User: The target is a SpoU-type tRNA/rRNA methyltransferase domain-containing protein from Microbulbifer.

Target sequence: MNIFPLCYLAVDFRTPSNVGALFRLADALGIEKIYLTGTSITPPNPKLKRLSRSTEQSVPFAYWESPIAMAAELREQGYRLICLEVGTDSIELDALEISPSEKACLILGSEREGVATELLEMADEVVHIPMRGINASMNVVTACAIASYAITRQQKDA

Starting minibinder: NVRYAIKSHERNLDDPEYLKELKEAVEDYIKNAKKMAKHQDTEQDRKQLKEDYEIVKALLKKIEKRLA

A model of the two together, with the target as the first chain:
């Protein structure tokens, strides 16, 4: 299975269900690594393990206390920083262009606090998924799945 | 973060079913940590992983004593 040069930077993922779903998603899509930051829970955790279907054993991960420091490190390593967030300056996901050789990091905020302003200002892009219904919000891991598919389609060699 | 998880787990060490589930998660973490060492890109990440590994190994010993 191809591993794509896409990683996740999760900020303050406090619930085992979201962290478990994130690992399960990353395993399914061939995502390179998960960075759990701030107040995020981490393995070892029995509930996380159960909810991830044990995929925490297959997907590389690391923990950093500061999401800002982690983002800066990833930028230094050549990752393009993409925040998945709704805002006046965000572009539609469809407009995001990634060359096949580019490395990318999706920055994901908690559902309650979103992504902090300082981190948004660091990002190379802020993208959103256009909503067509009456509900303006989407679960962060569901949104991550849509964005991941859009990015990895572009990272494939055609 | 592992230190916080340890404190939480220690409060539940009197529940045999919880200990059994925790043991599985801890064993899988330990097994995976050796593989993960190859995927750490910075000295900070490698140092953190080594420290967390020792803490989790100590937790496993506590669990095994409680289940014995």
């Amino acid at each position: 299975m191809n591993i794509f040069p896409l990683c996740y930077l999760a900020v303050d993922f406090r619930t085992p269900s979201n962290v478990g779903a994130l690992f399960r998603l990353a395993d399914a899509l061939g995502i390179e690594k998960i960075y759990l930051t701030g107040t995020s829970i981490t393995p070892p955790n029995p509930k996380l393990k159960r909810l991830s279907r044990s995929t925490e054993q297959s997907v590389p991960f690391a923990y950093w206390e500061s999401p800002i420091a982690m983002a800066a490190e990833l930028r230094e390593q050549g990752y393009r920083l993409i925040c998945l967030e709704v805002g006046t300056d965000s572009i539609e996901l469809d407009a995001l262009e990634i060359s096949p050789s580019e490395k990318a990091c999706l920055i994901l905020g908690s559902e309650r606090e979103g992504v902090a302003t300082e981190l948004l200002e660091m990002a190379d892009e802020v993208v959103h998924i256009p909503m067509r219904g009456i509900n303006a919000s989407m679960n962060v891991v569901t949104a991550c799945a849509i964005a991941s598919y859009a990015i990895t389609r572009q990272q494939k060699d055609a | 973060n592992v230190r916080y998880a340890i404190k939480s787990h220690e409060r539940n060490l009197d529940d045999p079913e919880y200990l059994k589930e925790l043991k599985e998660a801890v064993e899988d973490y330990i097994k995976n940590a050796k593989k993960m060492a190859k995927h750490q890109d910075t000295e900070q990440d490698r140092k953190q992983l080594k420290e967390d590994y020792e803490i989790v190994k100590a937790l496993l010993k506590k669990i095994e004593k409680r289940l014995a």

Model: All structures and binding outcomes here are predictions from modelled complexes, not measurements.

User: Is A25K something I'd regret ordering, binding-wise?

Model: Probably; predicted binding gets far worse. Ala25, in the binder's second helix, rests against target Pro46. With lysine, no reliable bound arrangement emerges, perhaps because a long, charged side chain cannot fit there.

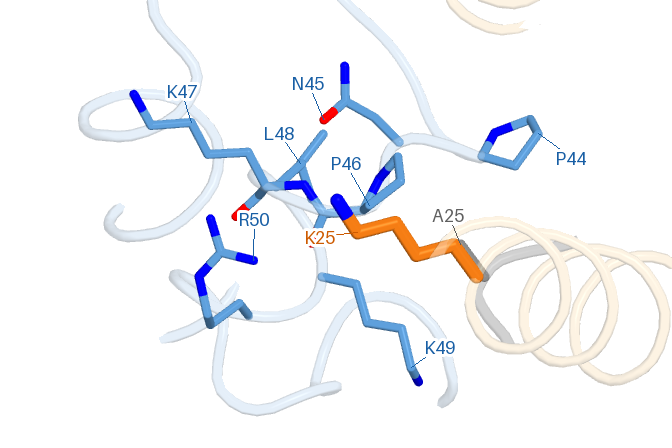
A25K overlaid on the earlier pose near target Pro46 and Lys49, with the old side chain gray, the new one orange and target residues blue. Dashes in these pictures mark polar contacts in a single prediction; the text goes by what most predictions agree on, which may be fewer bonds.

User: Characterise the binding outcome of Q40V.

Model: Predicted binding is about unchanged. Binder loop residue Gln40 hydrogen-bonds to target Lys33, which valine only grazes, so that bond seems dispensable. The starting design remains the running best.

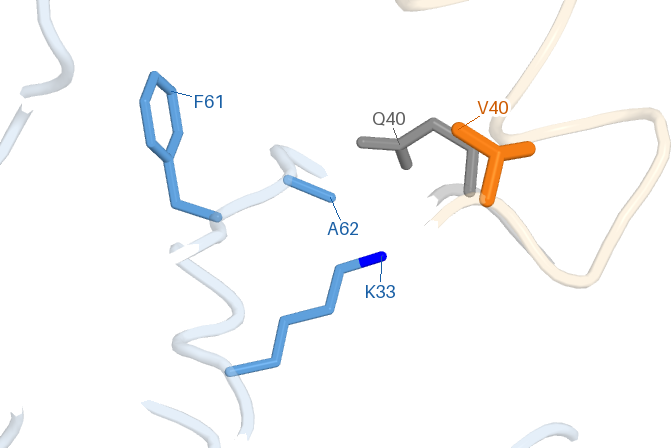
Q40V beside target Lys33, Phe61 and Ala62.

User: Judge the A25D variant: does binding drop?

Model: Yes, it is predicted to drop sharply. Alanine's contact with target Pro46 gives way to an uncertain placement of the binder. Both charges fare badly here, suggesting a snug, nonpolar site.

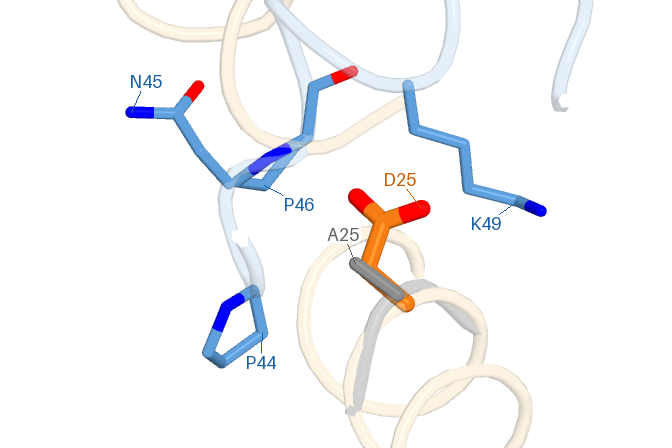
A25D overlaid on the earlier pose near target Pro44 and Pro46.

User: What consequence does D28K have for binding?

Model: Predicted binding becomes much weaker. Asp28, in the binder's second helix, forms a salt bridge with target Lys49 and packs against and hydrogen-bonds to Gln57, though it lies near negatively charged Glu56. The lysine variant has no dependable pose, plausibly because attraction to Lys49 becomes repulsion.

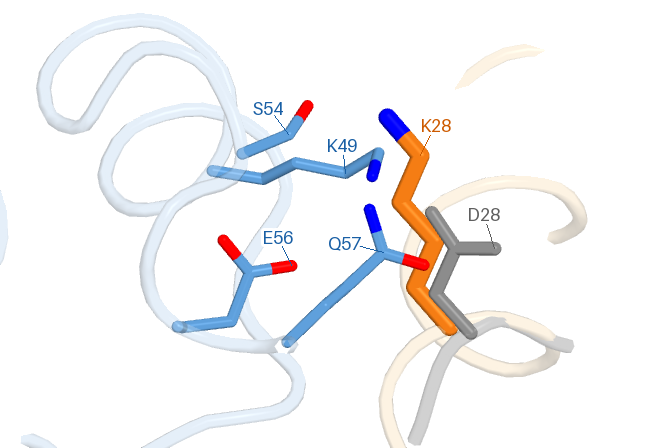
D28K overlaid on the earlier pose near target Lys49, Glu56 and Gln57.

User: A25F: good idea or bad idea for binding?

Model: Bad idea; predicted binding falls steeply, and the model cannot place the binder with confidence. Being nonpolar is apparently not enough: the ring probably overfills alanine's space against target Pro46.

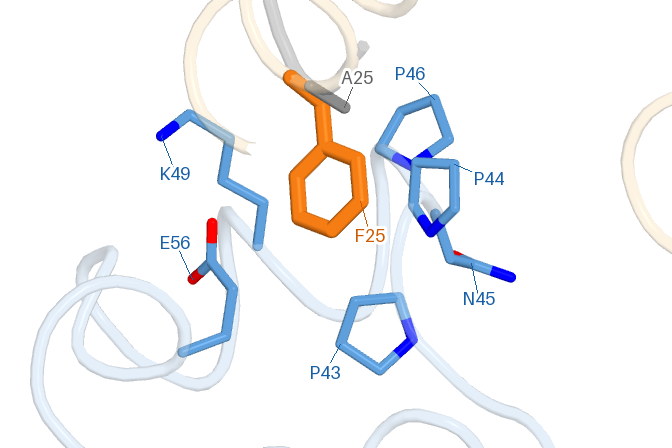
A25F overlaid on the earlier pose near target Pro44, Asn45 and Pro46.

User: Would I regret ordering N1R?

Model: Probably; predicted binding gets worse. Asn1, at the binder's tip, lies against target Tyr63. Arginine leaves the binding mode uncertain, and its length or charge may be responsible.

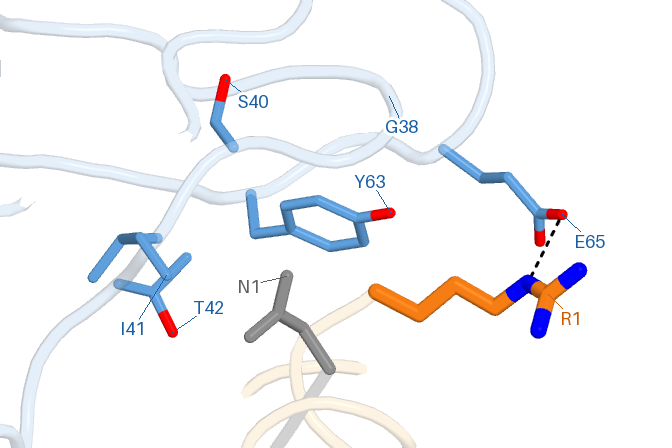
N1R near target Thr42 and Tyr63.

User: How would you characterise the outcome of H9Y?

Model: Improved binding is predicted, making this the running best. His9, in the binder's first helix, only brushes target Pro44 and Pro46, and tyrosine makes no lasting target contact. Elsewhere, binder Asn1 gains a backbone hydrogen bond to target Thr42, and binder Tyr18 settles against Pro46. The benefit may come indirectly, from how the helices sit.

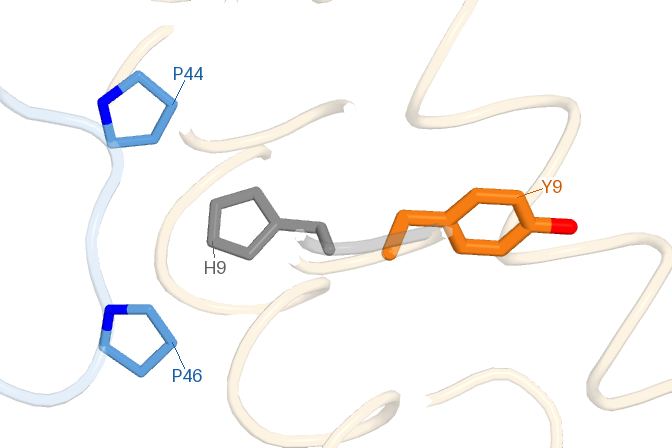
H9Y with target Pro44 and Pro46.

User: Judge N1Y on that background: does binding drop?

Model: Yes, predicted binding drops heavily. Binder Asn1 now engages both target Thr42 and Tyr63, whereas tyrosine yields no convincing complex. Bulk at this tip may disturb those contacts.

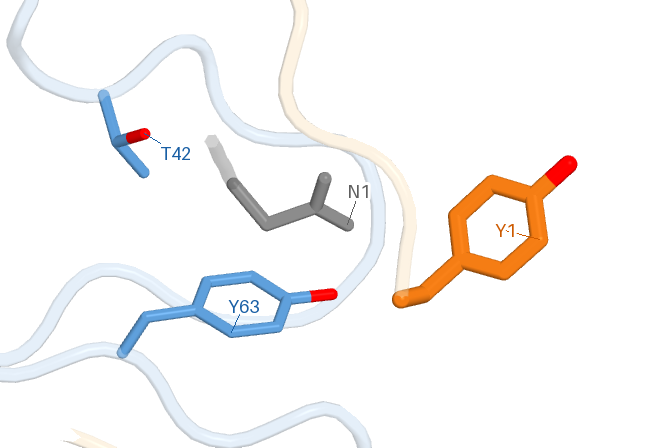
N1Y overlaid on the earlier pose near target Thr42 and Tyr63.

User: What does A25G do to binding?

Model: Binding is predicted to become much weaker, with no trustworthy pose. In the running best, Ala25 touches target Pro44 and Pro46. Glycine removes its methyl group and tends to destabilise helices; either could matter. Alanine seems to suit both the gap and the helix.

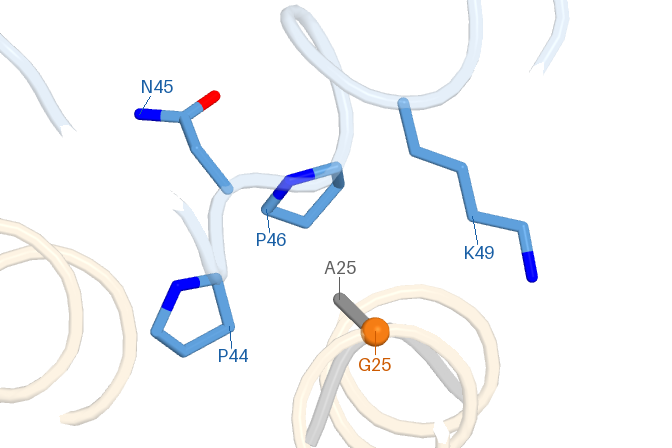
A25G near target Pro44, Asn45 and Pro46.

User: Is N1F a good or bad idea?

Model: Bad idea; predicted binding declines sharply. Asparagine's contacts with target Thr42 and Tyr63 give way to an unresolved placement. Arginine, tyrosine and phenylalanine all do worse, suggesting this position prefers something compact.

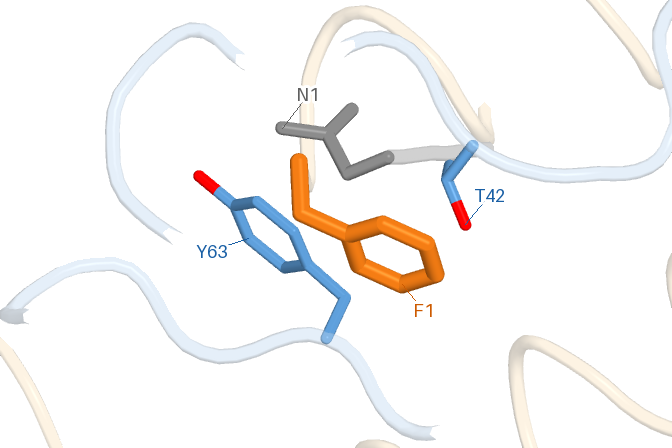
N1F near target Thr42 and Tyr63.

User: Is N32D an order I'd regret?

Model: Probably; predicted binding gets far worse. Asparagine and aspartate both lean on target Gln57 from the binder's second helix, so the contacts don't explain it. Aspartate might be unfavorable because it adds negative charge near target Glu56 and cannot donate a side-chain hydrogen bond.

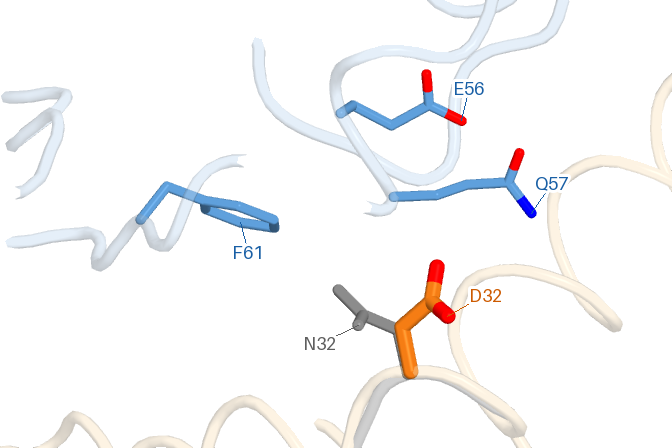
N32D beside target Glu56, Gln57 and Phe61.

User: Characterise the binding outcome of L22Y.

Model: Impaired binding is predicted. Tyrosine keeps leucine's contact with target Pro46, but neighbouring binder Glu21 loses its own. The larger ring may nudge the second helix out of its close fit.

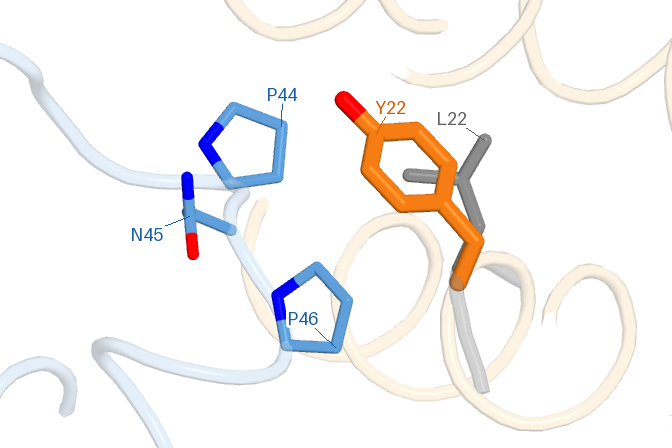
L22Y beside target Pro44, Asn45 and Pro46.

User: Judge D45E: does binding drop?

Model: No, predicted binding climbs, and the mutation joins H9Y in the running best. Asp45, in the binder's third helix, packs against and hydrogen-bonds to target Trp64. Glutamate keeps both interactions, adds a salt bridge to Lys33 and touches Ala62. Its extra reach seems to outweigh a lost contact between binder Tyr29 and target Phe61.

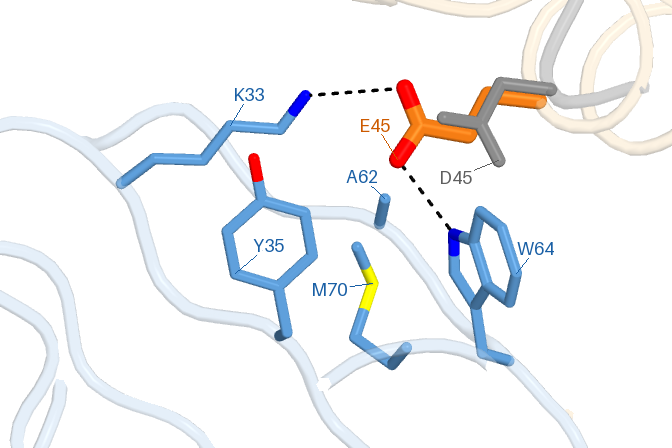
D45E among target Lys33, Ala62 and Trp64.

User: What consequence does D28E have?

Model: Predicted binding becomes weaker. Glutamate retains aspartate's interactions with target Lys49 and Gln57, stays near Glu56 and adds packing on Lys49. However, binder Asp41 loses a hydrogen bond to target Tyr35. The longer side chain may shift the binder, so charge alone seems insufficient.

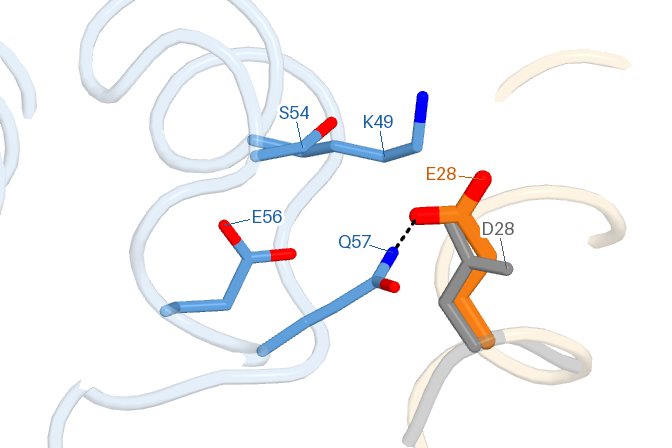
D28E among target Lys49, Glu56 and Gln57.

User: L49F: good idea or bad?

Model: Good idea; predicted affinity rises, and this step becomes the running best. Neither residue at this third-helix position steadily touches the target, so altered packing within the binder may be the cause.

Binder Asn1, Val2 and Asn32 gain hydrogen bonds to target Ser40, Thr42 and Gln57, respectively. Binder Asp28 no longer sits close to target Glu56, although binder Asp41 gives up its bond to target Tyr35.

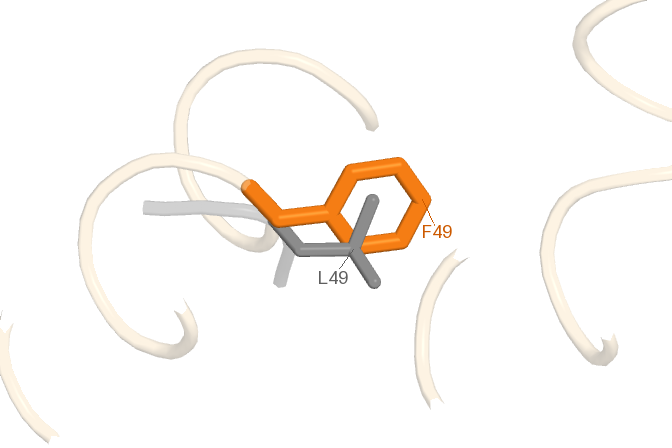
L49F, with no target residue close enough to be drawn.

User: Would I regret ordering E45L?

Model: Not really; predicted binding is about unchanged, and the running best keeps glutamate. Leucine loses the salt bridge to target Lys33 and the hydrogen bond to Trp64, but still packs against Ala62 and Trp64 and reaches Met70. Binder Gln48 also meets Trp64.

Meanwhile, binder Val2 and Asn32 lose their new hydrogen bonds, and binder Asp28 nears target Glu56 again. Extra nonpolar contact appears to offset the polar losses.

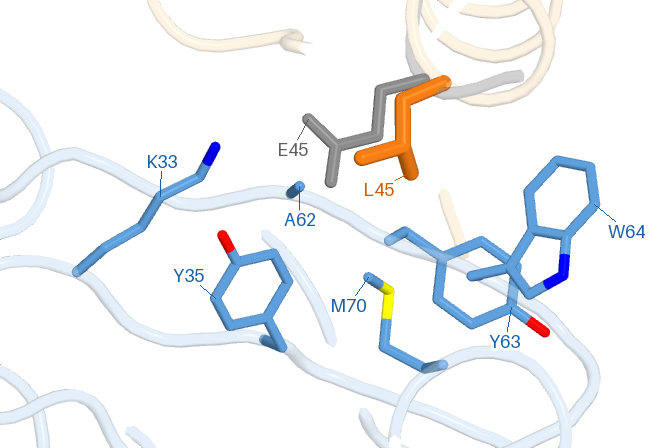
E45L among target Lys33, Ala62, Trp64 and Met70.

User: Which design is best overall?

Model: The one carrying H9Y, D45E and L49F, which is predicted to bind far better than the start and has a confidently modelled interface.

Final sequence: NVRYAIKSYERNLDDPEYLKELKEAVEDYIKNAKKMAKHQDTEQERKQFKEDYEIVKALLKKIEKRLA

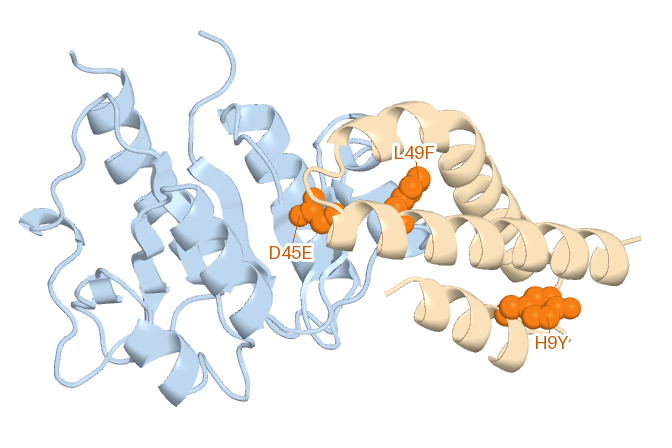
The final complex, with the target pale blue, the binder pale orange and the side chains of H9Y, D45E and L49F as orange spheres.

User: What does this target want from a binder?

Model: The predictions favor a close, largely nonpolar fit over target Pro43, Pro44 and Pro46, supplied by binder Tyr18, Leu22, Ala25, Val26 and Tyr29. They favor alanine at 25 over charged, bulky or glycine replacements, and leucine over tyrosine at 22.

Beside that patch, they favor short, acidic binder Asp28 facing target Lys49, and neutral binder Asn32 against target Gln57. At the binder's tip, compact Asn1 suits target Ser40, Thr42 and Tyr63. Near target Trp64, binder position 45 does well with either glutamate or leucine, while position 40 tolerates valine. Aromatic residues at binder positions 9 and 49 appear to help indirectly.

The models argue against lengthening or reversing the charge of binder Asp28, making position 32 acidic, or putting a large side chain at position 1 or 25.